Shaping a minibinder against a DinB-like protein

A tyrosine displays its broad ring on one helix of the target, beyond a stretch of small alanines and glycines. The target is a DinB-like domain-containing protein from Chloroflexota, possibly a single domain of it, and the binder is a 94-residue miniprotein. All structures and effects on binding here are computed, and none has been tested experimentally.

Target sequence: MSRQEIVDTLRALPGEIEALVRDLDEEALRRRPAPDQWSIKEVCAHLRDSLEIDGERIRRMLEEDEPSISSYDQEALAREGNYQSVSMPLVLTALRAFSGGNAYVLEGLSEEQWQRGGRHEERGPISVGGYAEQQAEHVRAHLEQIRGLRPAPGR

Starting binder: MKEIKLNPEKMEKKVDKILEFIKKKRKNGKKIKLKKLKKRIEEALDKVKEAEAKKEENVEDAVLELYMEIFQGMSYLNKKDRDKDLKKIAEILN

Backbone model:
Amino acid sequence: MSRQEIVDTLRALPGEIEALVRDLDEEALRRRPAPDQWSIKEVCAHLRDSLEIDGERIRRMLEEDEPSISSYDQEALAREGNYQSVSMPLVLTALRAFSGGNAYVLEGLSEEQWQRGGRHEERGPISVGGYAEQQAEHVRAHLEQIRGLRPAPGR
Amino acid sequence: MKEIKLNPEKMEKKVDKILEFIKKKRKNGKKIKLKKLKKRIEEALDKVKEAEAKKEENVEDAVLELYMEIFQGMSYLNKKDRDKDLKKIAEILN
């Protein structure tokens, strides 16, 4: 994935989420397809928190020499964050700030900055560019997940 | 639906209010990181001011960076209060 494709993906995310949820009521937003599967609201809150973490990790790779990047527990964050109770307008506001801001930072990086490295606890060596690509892939995967969770009144 | 509007005017006062809010609610032992956060927010604010003064086309992007730095200040706060804290920060920014 090119840098511009990554930036475009992150820039588009808040608008794509808004379009997917604007016609949904609380019941549709909170509906879990199975007890162990997230609702649309939970996926959106997860994206908010993951994009915040992504921005911090990229900043560390730009500011520190080969920082150690720890794994985090998505299920613990969801329980602690009460994802089924979040305000969707506030989640969208946070997504705009985090995803838009991450895109802005990435677009402005020099090639040297793009190649700066870190060490992920589970995945080993990673560059800013490699991390940014994983961020965009993660966003695209969750967008598809949300599309699949929408009520299907004719589709 | 209440989205945060990008409003570069009066941002310095809004930033001060947000930093004070974070200072009051932060977990114990976070003072050193809060100073570093304040510096990053002030640097981002300076970029917004410079872009506005020069009438640069990228001022909206600079404001997004500023909002990203502000919202990342929530890492000093308890995640169980995330939605309430977002509401408060959004109120200050609007």

Each design makes substitutions in the parent, the best binder so far, and is compared with it. Residues belong to the binder unless marked as the target's.

Problem. What does N78L+K80E do to predicted affinity?

Solution. It reduces it greatly, and the parent stays. Both positions lie in a loop, where N78 has no lasting target contact and K80 only grazes target E80 and N82. The variant cannot be placed reliably. A glutamate near target E80 might be repelled, but the two substitutions cannot be separated.

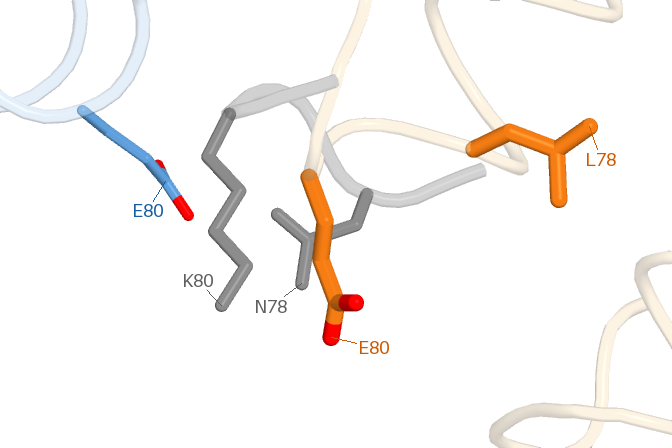
N78L+K80E laid onto the parent's pose near target E80, with old side chains gray, new ones orange and target residues blue. Dashes in these pictures mark polar contacts in a single prediction; the discussion ignores those that don't recur across predictions.

Problem. Does M1S tend to improve or spoil modeled binding?

Solution. It seems to do neither, so the parent stays. The terminal methionine rests against target P89 and L92. Serine gives up that contact, while S75 gains a backbone hydrogen bond with target E52. The methionine's contact appears dispensable or easily offset.

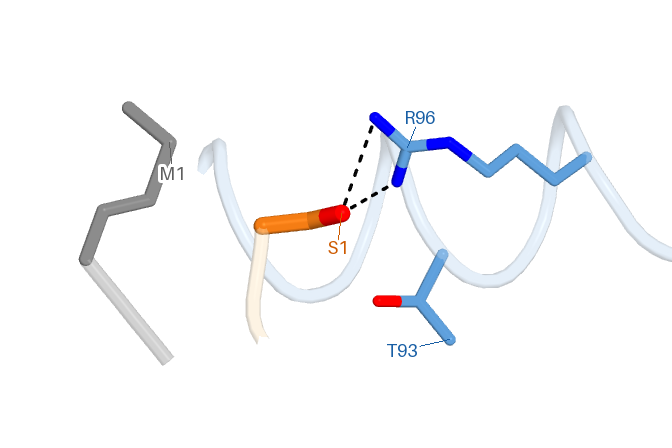
M1S near target T93 and R96, with the old binder laid onto the new pose.

Problem. Is E65M+E69L expected to weaken or strengthen the binder's grip?

Solution. The predicted grip is essentially unchanged, and neither substitution is kept. In helix 3, methionine at 65 leans on target Y104 as glutamate did, while leucine at 69 forfeits the salt bridge to target R59. Elsewhere, R40 pairs with target E63 and M68 reaches target A97, so gains and losses may cancel.

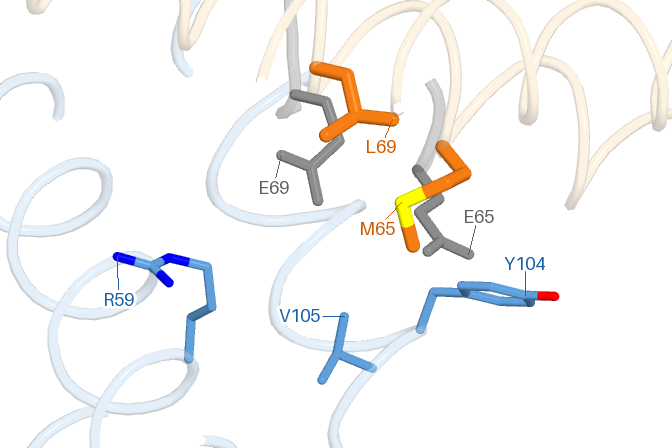
E65M+E69L with target R59, Y104 and V105.

Problem. True or false: relative to the parent, D61M+K87R would favor binding in the model.

Solution. False; it is predicted to disfavor binding, and is dropped. D61 in helix 3 forms a salt bridge with target R11 and touches target Y104, with the like-charged target E107 nearby. Methionine retains only the tyrosine contact. In helix 4, arginine at 87 meets target L90 just as lysine did. K79 gains a salt bridge to target E52, but F71 loses target A94. Losing aspartate is a plausible cause, though not an isolated one.

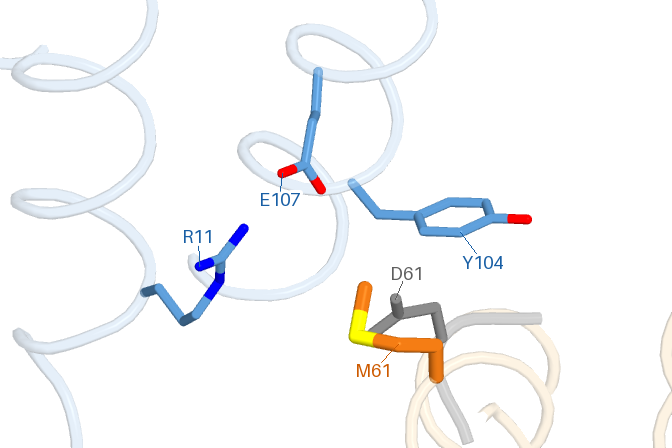
D61M with target R11, Y104 and E107.

Problem. Does F71V affect how the binder is predicted to bind?

Solution. It seems to: modeled binding weakens sharply, and F71 stays. From helix 3, its ring covers target T93, A94, A97 and F98. With valine, no trustworthy pose emerges. Small alanines leave room for a large partner, and a short, branched side chain probably cannot fill that space.

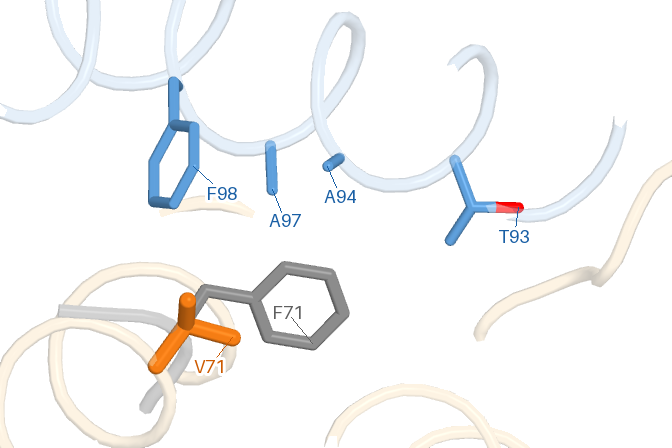
F71V with target T93, A94, A97 and F98.

Problem. What happens to predicted affinity with L6G+D83F?

Solution. It falls, and the parent is retained. L6 lies in a loop without persistent target contact. D83 in helix 4 sits against target V86 and S87 and hydrogen-bonds to the latter's backbone. The variant's placement is uncertain. Phenylalanine cannot make that bond and glycine may loosen the loop, so either could contribute.

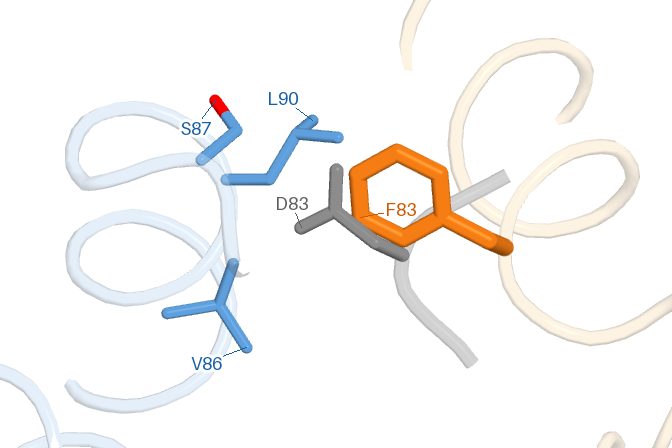
D83F with target V86, S87 and L90.

Problem. Does L6V tend to help or harm modeled binding?

Solution. It tends to harm it, so leucine stays. Neither side chain holds a contact with the target, leaving the result unexplained by the interface. Leucine may support the binder's own structure, which would also fit the design containing L6G.

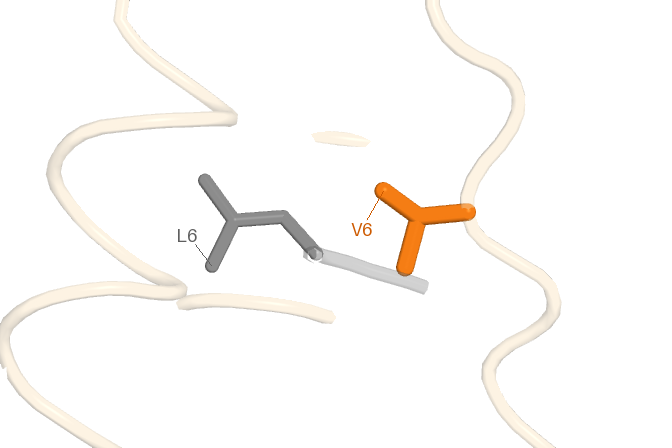
L6V, with the old binder laid onto the new pose and no target residue close enough to draw.

Problem. Should L64N loosen or tighten the predicted grip?

Solution. It tightens it greatly in the model, and this design becomes the parent. Leucine in helix 3 only brushes target R96, A97 and G101. Asparagine settles against target R96 and G100, and N58 now reaches target Y104. A compact, neutral amide may suit this spot, where glycine exposes the target's backbone, and let the helix seat more closely.

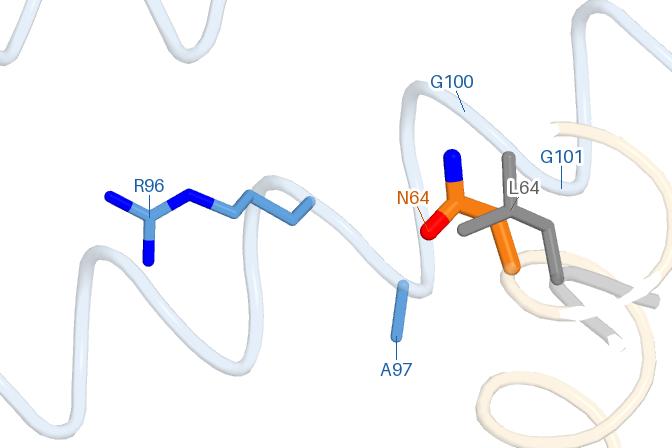
L64N with target R96, A97, G100 and G101.

Problem. True or false: K79A would favor binding in the model.

Solution. False; predicted binding declines, and K79 is kept. This loop lysine lies against target L77, whereas alanine merely skims target E80 and G81. Lysine's long hydrocarbon stem can supply nonpolar contact that a methyl group probably cannot reach.

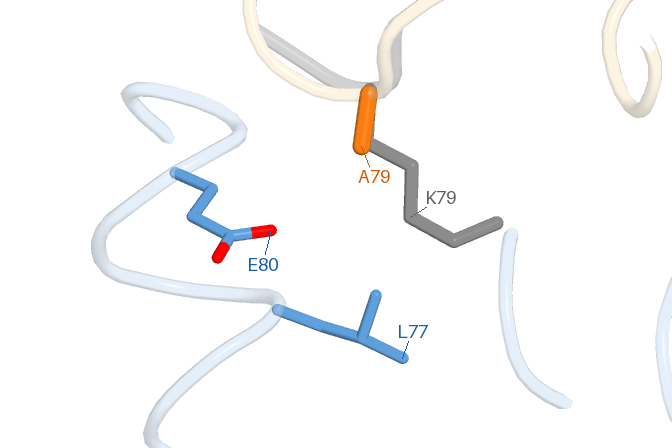
K79A with target L77 and E80.

Problem. Does N64D+K87Q alter predicted binding?

Solution. It seems to: modeled binding is much weaker, and the parent stays. Glutamine at 87 still touches target L90, but aspartate at 64 loses target R96 and G100. N58 and A62 also lose target Y104, and E65 loses target V105. These losses point toward position 64, without isolating it. Despite the nearby arginine, a charge may be costly to bury against the target helix.

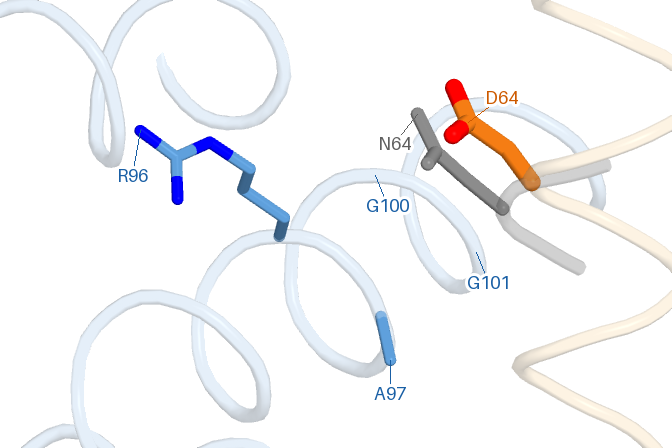
N64D with target R96, A97, G100 and G101.

Problem. What does K36F+D61A do to expected affinity?

Solution. The prediction drops steeply, and the design is set aside. In the parent, K36 of helix 2 forms a salt bridge with target E63, and D61 forms one with target R11. Neither replacement can pair with a charge, and the model finds no dependable arrangement. Which loss matters more is unresolved.

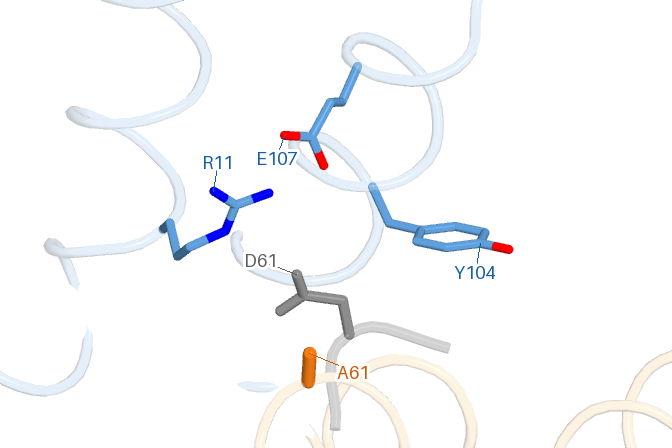
D61A with target R11, Y104 and E107.

Problem. Does Y67F+L86Q tend to improve or spoil modeled binding?

Solution. It tends to improve it, and both substitutions enter the parent. Either ring at 67 in helix 3 makes only glancing contact with target A97. In helix 4, L86 rests on target L90 and A94; glutamine gives up the alanine but adds a hydrogen bond to the backbone of target L90. R40 gains a salt bridge to target E56, Q72 meets target F98 and R82 meets target R48, while D83 loses target V86. The new hydrogen bond is an attractive explanation, but Y67F may contribute too.

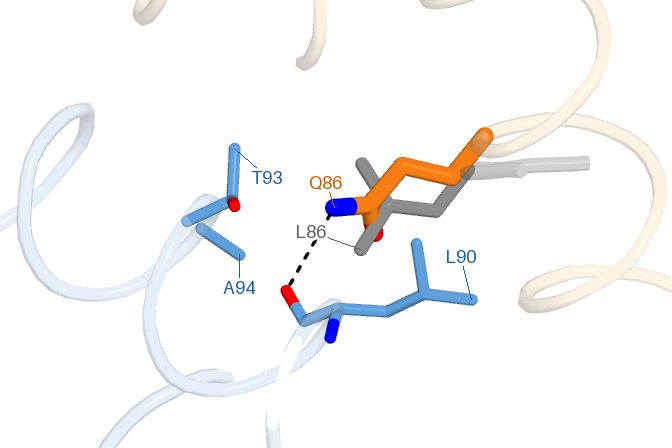
L86Q with target L90, T93 and A94.

Problem. Is F71K+D83N expected to weaken or strengthen the grip?

Solution. It weakens the predicted grip severely, so the parent stands. F71 covers the patch around target A94, A97 and F98, while D83 bonds to the backbone of target S87 and touches target L90. The variant has no convincing pose. Charged lysine seems a poor match for that nonpolar patch, and F71V already shows the position is sensitive, though D83N may add to the loss.

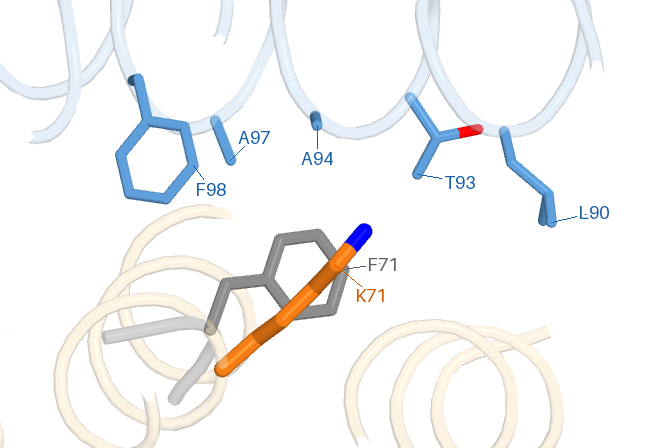
F71K laid onto the parent's pose, with target L90, T93, A94, A97 and F98.

Problem. True or false: R40E+K80Y would favor binding in the model.

Solution. False; it is predicted to disfavor binding strongly, and is discarded. R40 in helix 2 forms salt bridges with target E56 and E63 while lying against the like-charged target R59. K80 only grazes target E80. The variant cannot be positioned with confidence. Reversing the charge at 40 probably turns attraction to the glutamates into repulsion, although the loop tyrosine could also interfere.

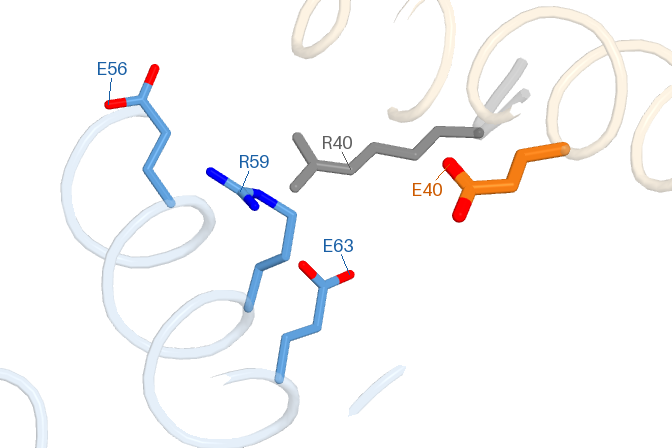
R40E with target E56, R59 and E63.

Problem. Does D61E affect how the binder is predicted to bind?

Solution. It seems to: modeled binding weakens greatly, and aspartate stays. Glutamate keeps the salt bridge to target R11, the contact with target Y104 and the proximity to target E107, and M68 even gains target N102. The contacts do not explain the loss. Perhaps the extra methylene strains the fit; charge alone is evidently insufficient.

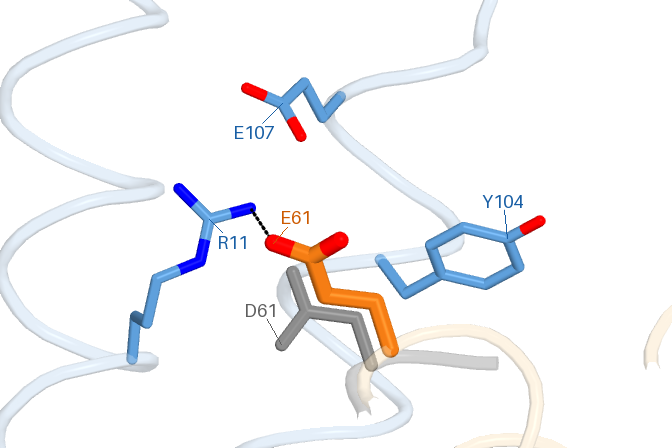
D61E with target R11, Y104 and E107.

Problem. What does E65F do to predicted affinity?

Solution. It raises it, giving a new parent. Glutamate in helix 3 touches target Y104 and V105, and phenylalanine extends that coverage to target G101. Q72 shifts from target F98 to target E56. A broad ring plausibly suits the space beside a glycine and a tyrosine. Methionine brought no net gain here when paired with E69L, so nonpolar character alone may not suffice.

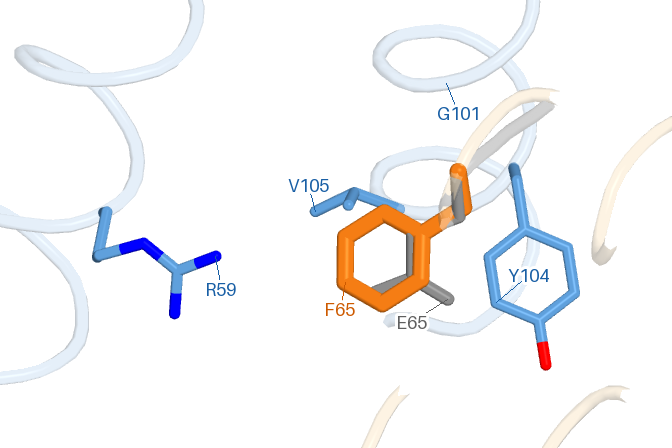
E65F with target R59, G101, Y104 and V105.

Problem. Does K2G tend to help or harm modeled binding?

Solution. It seems to do neither, and the parent stays. Neither lysine nor glycine in this terminal loop engages the target consistently, which fits the lack of effect.

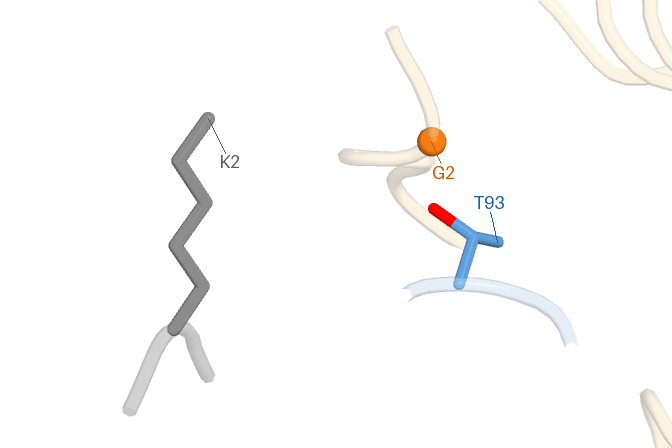
K2G near target T93, with the old binder laid onto the new pose.

The best design overall carries L64N+E65F+Y67F+L86Q. It has a confidently modeled interface and is predicted to bind far better than the starting binder.

Final binder: MKEIKLNPEKMEKKVDKILEFIKKKRKNGKKIKLKKLKKRIEEALDKVKEAEAKKEENVEDAVNFLFMEIFQGMSYLNKKDRDKDQKKIAEILN

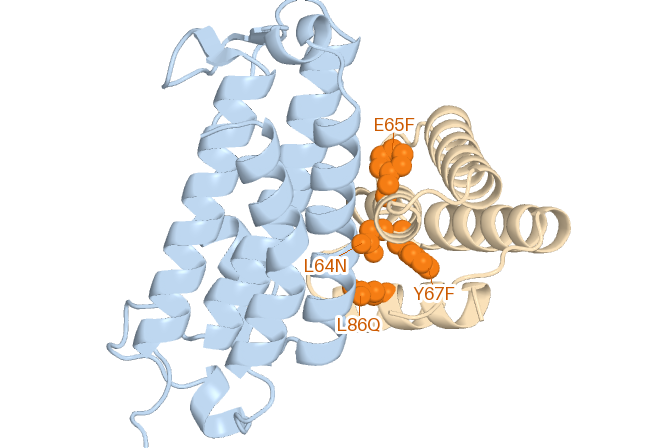
The whole final complex, with the target pale blue, the binder pale orange and side chains that differ from the start as orange spheres.

The predictions favor a binder whose helix 3 fits closely along the target from T93 to V105. That means a large aromatic at 71 over target A94, A97 and F98, a neutral amide at 64 against target R96 and G100, and phenylalanine at 65 beside target G101, Y104 and V105, with M68 lying between the rings. At 61 they favor aspartate specifically, paired with target R11.

Around this core, the favored design has a long side chain at 79 against target L77, and D83 and Q86 bonding to the backbone of target S87 and L90. E69 pairs with target R59, and R82 with target E52. Positive charges at 36 and 40 look worth retaining, though both are changed only in paired substitutions and their salt bridges are absent from the final model.

The predictions argue against shrinking positions 6, 71 or 79 and against lengthening D61. Less certainly, they discourage a charge at 64 or 71 and an acid at 40. Positions 1 and 2 appear tolerant of change.